Engineer: The target is a bacterial dockerin domain-containing protein, with this sequence: MSTCPGDCDNDGQVAVHEIVRMVNVLLEVQPVEVCLAGDLCGDGRITIDEIVLAVRALLQGCPLPVSADRCAPT

The starting antibody Fv, numbered sequentially along each chain, is: VH: EVQLVESGGGLVQPGGSLRLSCAASGFTFSYPWIHWVRQAPGKGLEWVASINPYYGDTSYADSVKGRFTISADTSKNTAYLQMNSLRAEDTAVYYCARDDYIREERGYTFITMAYWGQGTLVTVSS VL: DIQMTQSPSSLSASVGDRVTITCRASQSFRSYFAWYQQKPGKAPKLLIYSATTLQSGVPSRFSGSRSGTDFTLTISSLQPEDFATYYCQQLALNMRITFGQGTKVEIK

Predicted starting complex, target first:
């Protein structure tokens, strides 16, 4: 599984416009399905932590090491 | 009333092309994804392709990637599936489906493939 | 891609029976999961989304549950109109979609 947090259009990279999408989901202006790659836990929400990971991917490139255990059971 | 109507199916020879249309009424294209799902005679459901009409993002099954192109024209409230280099194994009923979402106090909950059309038959045969 | 193994492939049951259909995902998870009903000659109809949530207009005898990578659709008291084929479906975070092979439910 590729770990490219915030790769909304699935092109293997994270760009600024994708960070903006994630913010729009966090602010509850757009539904999560516009960027499922940003919902790393699959719980229907994008959090600040997930946006920070996407910024790291923007700056460092994909893939990033992302642990599945960061997603506490809800 | 929310409806999706597929059209453009028919008989085509191997190597040929067809363009399917999915016309929507009762809602407008926006954030929810539109999908094409096919079903070969006597077989199960197979996802083909998806598009986000608002952003234009696409996703394709490996079996069709490079041969099929999904698109949407929001001004016509219609999605399309351009099928090139058709093979016998592409013979199926092709459905379009659309996600929906529910506005909540804290954002949206989306509903996968909430609406389906009745399908259009594509037959690829000599 | 995530594989969906659906079982059984077919079953026969009597009106009033409790029916259980299982899907197992090949990989873990925190993905979006749904169940669909399809009658002969008709388009599929959404029954359950988000693994456990009943779609509007679906009878309460249908329920969905999840345990790890195992997803279950239950019909608590089978009715004649429930004669159909049922499919599970998973949506991955990379926007790829996989359906189970289907379960045909026949009424004795």
């Amino acid at each position: 599984m590729s770990t490219c947090p915030g790769d909304c259009d699935n092109d293997g990279q994270v760009a600024v416009h994708e960070i903006v999408r994630m913010v729009n989901v966090l602010l509850e202006v757009q539904p999560v399905e516009v960027c499922l790659a940003g919902d790393l836990c699959g719980d229907g929400r994008i959090t600040i932590d997930e946006i920070v990971l996407a910024v790291r991917a923007l700056l460092q490139g994909c893939p990033l090491p992302v642990s599945a255990d960061r997603c506490a059971p809800t | 009333e929310v409806q999706l109507v597929e059209s453009g199916g028919g008989l085509v020879q191997p190597g040929g092309s067809l363009r399917l249309s999915c016309a929507a009424s009762g809602f407008t294209f926006s954030y929810p994804w539109i999908h094409w799902v096919r079903q070969a005679p006597g077989k199960g459901l197979e996802w083909v392709a998806s598009i986000n009409p608002y952003y234009g993002d696409t996703s394709y099954a490996d079996s069709v990637k490079g041969r099929f192109t999904i698109s949407a024209d929001t001004s016509k409230n219609t999605a399309y599936l351009q099928m090139n280099s058709l093979r016998a194994e592409d013979t199926a009923v092709y459905y379009c489906a659309r996600d929906d979402y529910i506005r909540e106090e804290r954002g949206y909950t989306f509903i996968t493939m909430a609406y389906w059309g009745q399908g259009t038959l594509v037959t690829v045969s000599s | 891609d995530i594989q969906m193994t659906q079982s059984p492939s077919s079953l026969s049951a009597s009106v009033g029976d409790r029916v259980t259909i299982t899907c197992r995902a090949s990989q873990s998870f925190r993905s979006y999961f749904a169940w669909y009903q399809q009658k002969p000659g008709k388009a599929p109809k959404l029954l359950i989304y988000s693994a456990t949530t009943l779609q509007s207009g679906v009878p309460s005898r249908f329920s969905g549950s999840r345990s790890g990578t195992d997803f279950t659709l239950t019909i608590s008291s089978l009715q004649p109109e429930d004669f159909a084929t049922y499919y599970c479906q998973q949506l991955a975070l990379n926007m790829r979609i996989t359906f189970g092979q289907g379960t045909k439910v026949e009424i004795k």

Analyst: All structures and binding effects discussed here are model predictions, not experimental findings.

Engineer: What happens with heavy Y55->D / light R30->I?

Analyst: Predicted affinity is much lower, so the starting design remains the template. In it, heavy Y55 in CDR-H2 lies against target R21 and V34 and hydrogen-bonds to Q30. Light R30 in CDR-L1 touches target C41 and C71 and bonds to the C71 backbone. The mutant has no reliable bound structure, so its contacts are unknown, and neither substitution can be singled out.

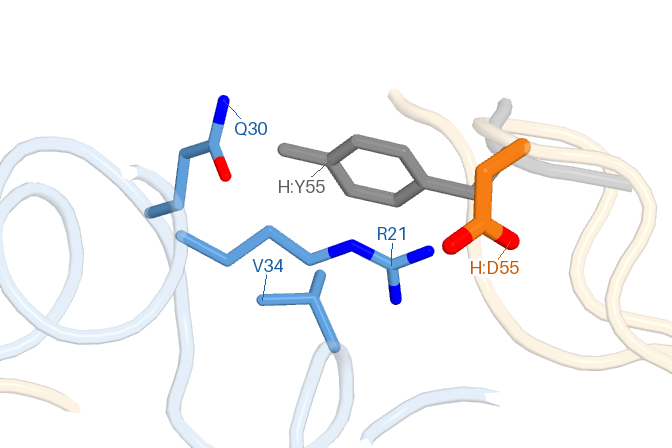
Heavy Y55->D is overlaid on the template's pose, with the old side chain gray, the new one orange, and target R21, Q30 and V34 blue. In every panel, a dashed line is a polar contact in that particular model; the description keeps to bonds found in a majority of the models.

Engineer: What about heavy D57->N?

Analyst: It is predicted to be harmful, and the template stands. Heavy D57 in CDR-H2 forms a salt bridge with target R21 but also sits against the like-charged D9. A neutral amide would remove both attraction and repulsion. The salt bridge probably matters more, though the mutant's placement is uncertain.

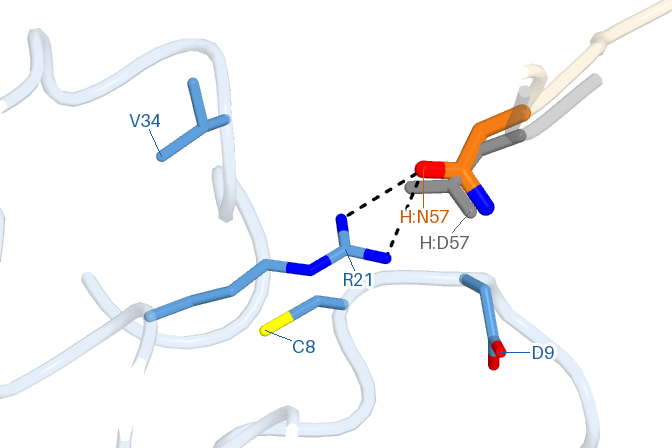
Heavy D57->N is shown with target C8, D9, R21 and V34.

Engineer: How does heavy Y55->N / heavy G107->K fare?

Analyst: Its predicted affinity is far lower, and neither substitution is kept. Heavy Y55 loses its ring, while heavy G107 in CDR-H3, whose backbone bonds to target E28, gains a long, charged side chain. Either could disturb the interface, and there is no dependable model of the complex to separate them.

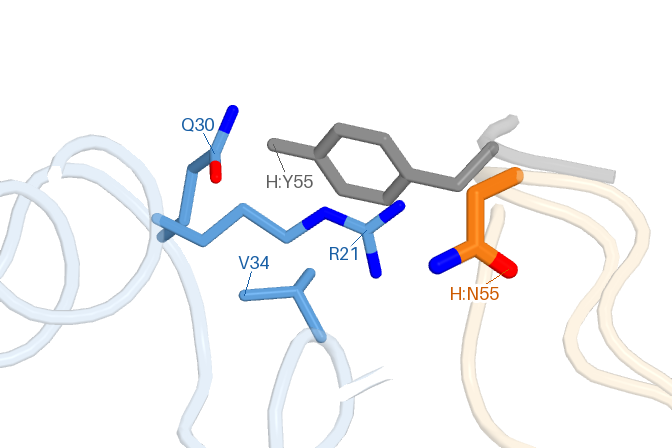
Heavy Y55->N is shown with target R21, Q30 and V34.

Engineer: And heavy Y55->N alone?

Analyst: That is also predicted to be very harmful, so tyrosine stays. This substitution suffices for a large loss, leaving the effect of heavy G107->K unknown. The new contacts are unresolved, but asparagine is probably too small to cover target R21 and V34 while reaching Q30.

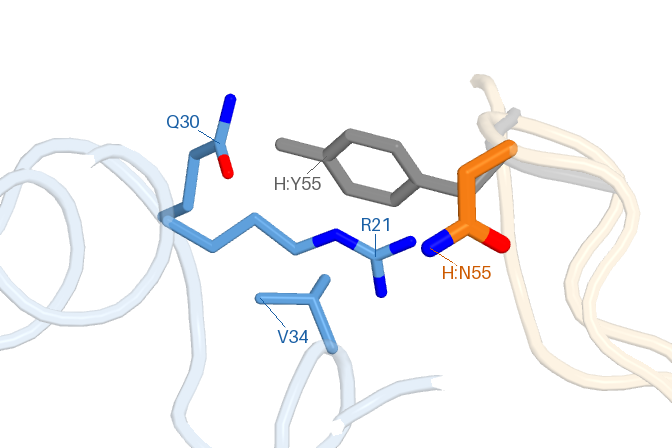
Heavy Y55->N is overlaid on the template's pose beside target R21, Q30 and V34.

Engineer: What does heavy D100->N / light L93->Y do?

Analyst: Predicted affinity is higher, and this mutant becomes the template. Light L93 in CDR-L3 lies against target L36 and L40. Tyrosine rests on target A37 instead, preserving the backbone-to-backbone hydrogen bond with that residue. Nearby, light F29 gains contact with target M1, and light R30 now touches target L40 and bonds to the A37 backbone.

Heavy position 100 in CDR-H3 makes no lasting contact before or after, although shedding a negative charge may suit this acidic target. The gain could come from either substitution or both.

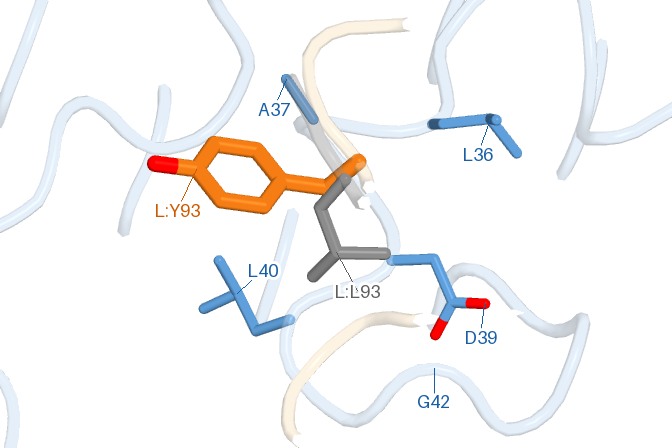
Light L93->Y is shown with target L36, A37, D39, L40 and G42.

Engineer: From there, what about light F29->K / light Y93->F?

Analyst: The pair lowers predicted affinity and is dropped. Light F29 in CDR-L1 meets the hydrophobic target residues M1 and L40, whereas lysine finds no stable partner. At light 93, phenylalanine touches target L36 but lacks tyrosine's packing and backbone bond with A37. Either loss could account for the result.

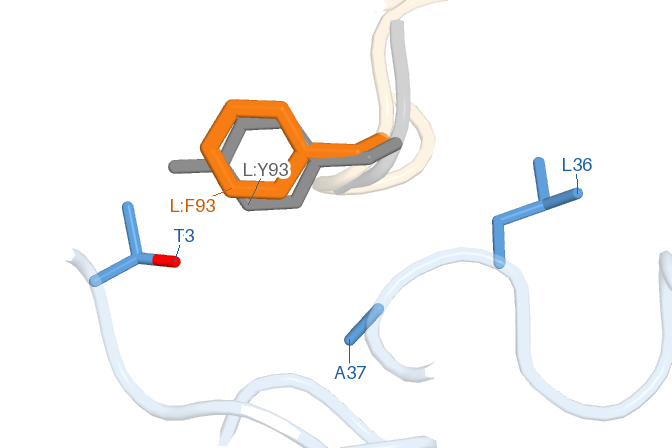
Light Y93->F is shown with target T3, L36 and A37.

Engineer: What is the prediction for heavy N52->P / light F29->D?

Analyst: Much lower predicted affinity, so the template is unchanged. Heavy N52 only grazes target V34, but proline could distort CDR-H2, which also carries heavy Y55 and D57. Aspartate at light 29 would put a charge beside target M1 and L40. Both explanations are inferences, since the mutant cannot be placed with confidence.

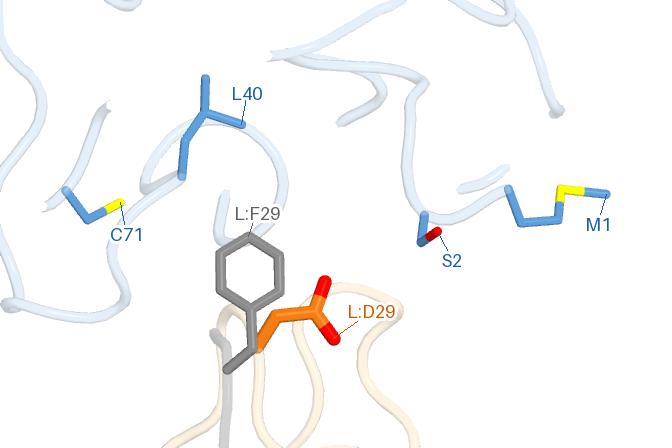
Light F29->D is shown with target M1, S2, L40 and C71.

Engineer: How does heavy Y55->D do by itself on this template?

Analyst: It is predicted to be strongly harmful and is not kept. Here the tyrosine spans target R21, Q30 and V34 and hydrogen-bonds to Q30. Aspartate might seem a natural partner for target R21, yet no convincing complex emerges. Together with the asparagine result, this suggests that a short polar group cannot replace the broad ring.

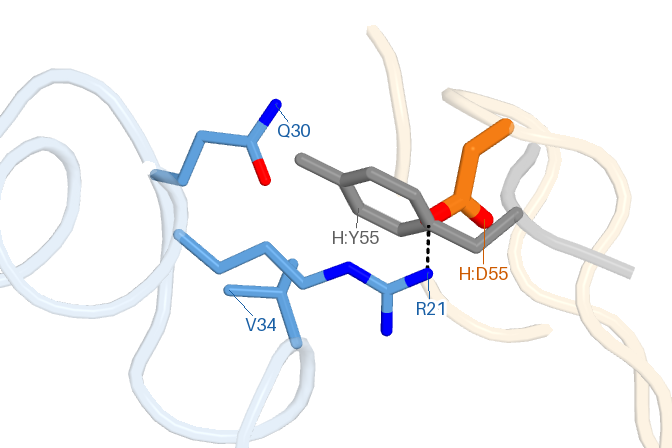
Heavy Y55->D is shown with target R21, Q30 and V34.

Engineer: What about heavy D99->N / light S31->Q?

Analyst: The pair is predicted to be helpful, and both enter the template. Heavy D99 in CDR-H3 presses a negative charge against target E33, whereas asparagine, similar in size but neutral, hydrogen-bonds to it. Light 31 in CDR-L1 only brushes target G42 with either side chain, and the light N94 backbone gains a bond to target N10. Replacing repulsion with a hydrogen bond is a plausible explanation, but this mutant does not isolate it.

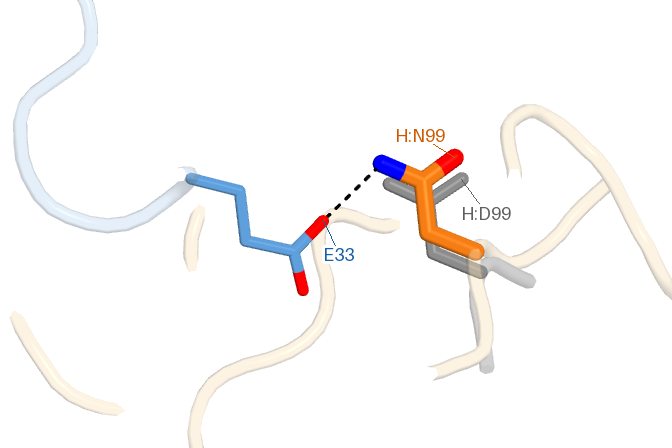
Heavy D99->N is shown with target E33.

Engineer: And heavy Y31->A / light L91->N?

Analyst: Predicted affinity is far lower, and the template stays. Heavy Y31 in CDR-H1 covers target Q30, P31 and V34, while light L91 in CDR-L3 sits against target L36. The mutant's binding mode is unclear, but removing a ring and making a leucine polar could weaken both patches.

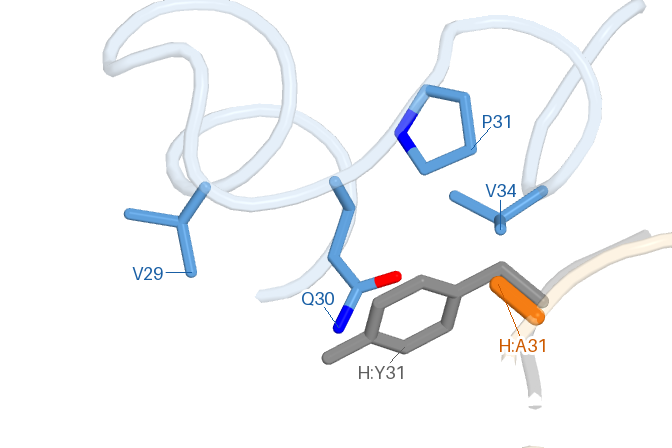
Heavy Y31->A is shown with target V29, Q30, P31 and V34.

Engineer: What comes of heavy Y31->P / light R30->V?

Analyst: This mutant is predicted to be very harmful and is set aside. Proline only skims target Q30, E33 and V34, replacing tyrosine's close packing. Valine loses light R30's contact with target L40 and its bond to the A37 backbone.

The changes spread, as heavy Y55 loses its bond to target Q30 and light M95 moves from target L36 to D9 and N10. Light Q31 gains a bond to the target D39 backbone, apparently too little to compensate.

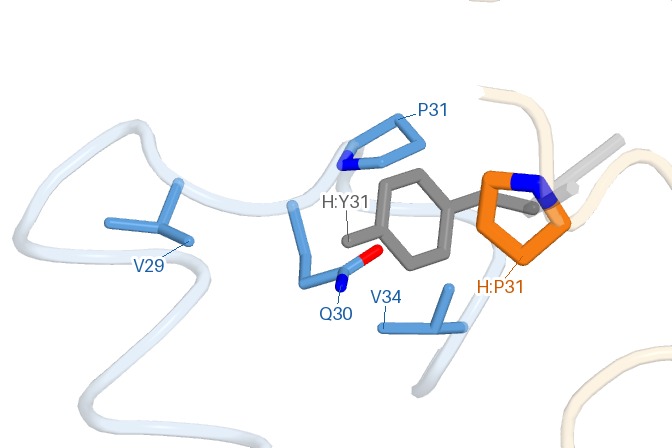
Heavy Y31->P is shown with target V29, Q30, P31 and V34.

Engineer: How about heavy T109->N / light L91->D?

Analyst: Predicted affinity is much lower, so neither carries forward. Heavy T109 in CDR-H3 has only a glancing contact with target R45, while light L91 meets target L36. A charge against that leucine is likely to be costly, but without a trustworthy structure or separate mutants, the cause remains open.

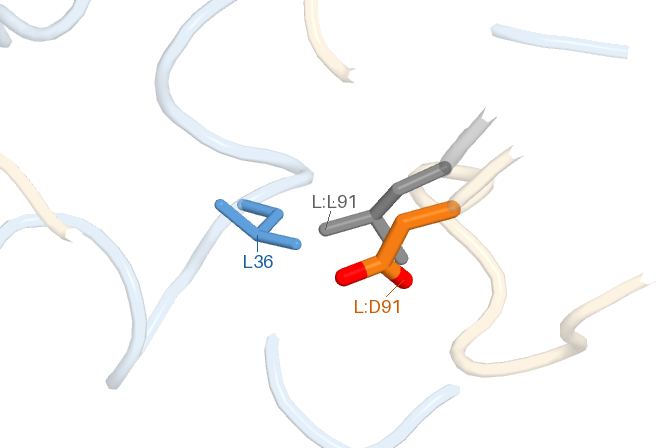
Light L91->D is shown with target L36.

Engineer: What does light Y32->E do?

Analyst: It sharply lowers predicted affinity, and the template keeps tyrosine. Light Y32 in CDR-L1 lies against target L36 and G42 and hydrogen-bonds to D39. Glutamate holds no consistent contact, plausibly because it lacks the ring and is repelled by target D39. Light F29 also loses target M1, and light R30 shifts from target A37 and L40 to C41.

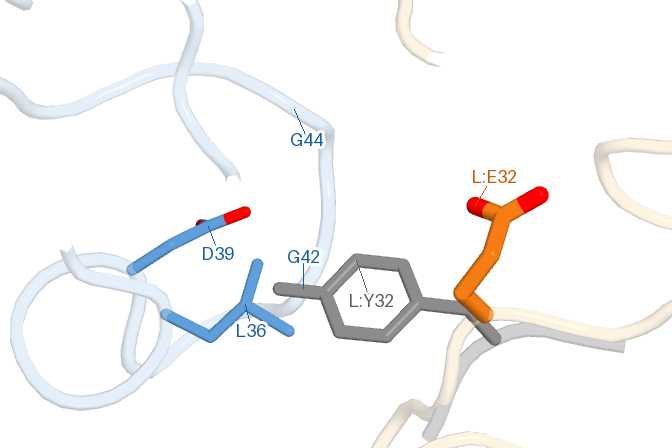
Light Y32->E is shown with target L36, D39, G42 and G44.

Engineer: And heavy Y108->P?

Analyst: Predicted affinity is higher, making this the new template. Heavy Y108 in CDR-H3 touches target E28 and P31, and proline retains only E28, so the contacts do not explain the gain. Proline may stiffen the loop in a favorable shape, but that is conjecture.

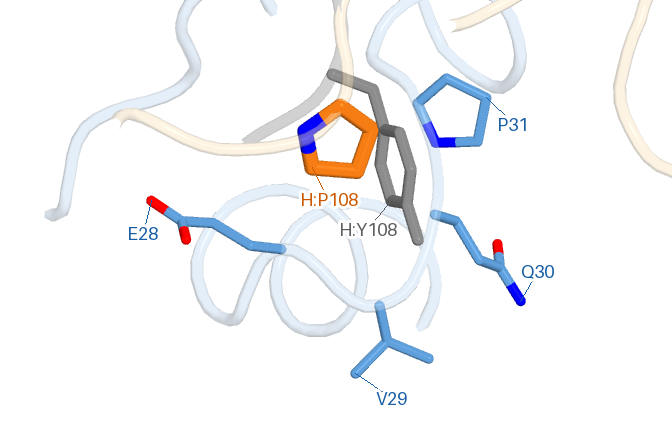
Heavy Y108->P is shown with target E28, V29, Q30 and P31.

Engineer: What happens with light L91->Q?

Analyst: It is predicted to be harmful, so leucine stays. Both side chains contact target L36, which suggests that the chemistry of the contact matters. A polar amide is probably a poorer partner for that nonpolar surface, consistent with the paired mutants carrying asparagine or aspartate here.

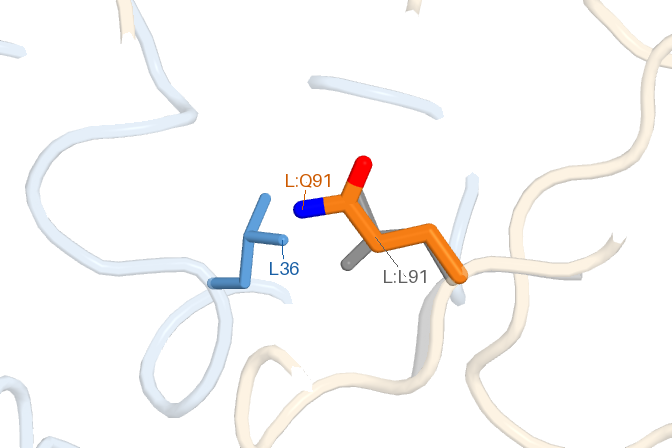
Light L91->Q is shown with target L36.

Engineer: Which design is best overall?

Analyst: The one carrying heavy D99->N / heavy D100->N / heavy Y108->P / light S31->Q / light L93->Y. Its predicted affinity is much higher than the starting design's, and its interface is modelled with confidence. Its sequence is: VH: EVQLVESGGGLVQPGGSLRLSCAASGFTFSYPWIHWVRQAPGKGLEWVASINPYYGDTSYADSVKGRFTISADTSKNTAYLQMNSLRAEDTAVYYCARNNYIREERGPTFITMAYWGQGTLVTVSS VL: DIQMTQSPSSLSASVGDRVTITCRASQSFRQYFAWYQQKPGKAPKLLIYSATTLQSGVPSRFSGSRSGTDFTLTISSLQPEDFATYYCQQLAYNMRITFGQGTKVEIK

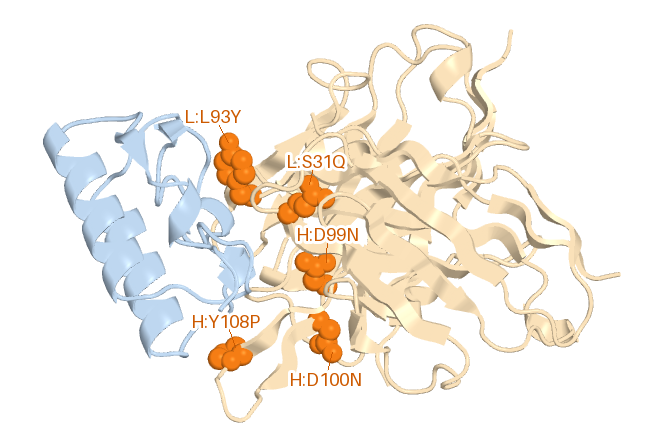
The whole final complex has the target in pale blue, the binder in pale orange, and the side chains that differ from the start as orange spheres.

Engineer: What does this target want from a binder?

Analyst: The predictions favor aromatic and nonpolar side chains around the target's helical residues between V32 and G38 and the adjoining loops. That means tyrosines at heavy 31 and 55 over target Q30 and V34, and light Y32 and L91 against target L36. Single substitutions support heavy Y55, light Y32 and light L91. The case for heavy Y31 and light F29, R30 and Y93 rests on pairs. Heavy W33 and F110 also contact target E33, but are never varied.

The favored charge depends on the neighbors: aspartate at heavy 57, where target R21 offers a salt bridge, but a neutral amide at heavy 99, facing target E33, though that evidence also comes from a pair. Proline is favored at heavy 108, a preference that should not be assumed at other loop positions. The predictions argue against trading the interface tyrosines at heavy 55 and light 32 for smaller polar or acidic residues, and against polar side chains at light 91, opposite target L36.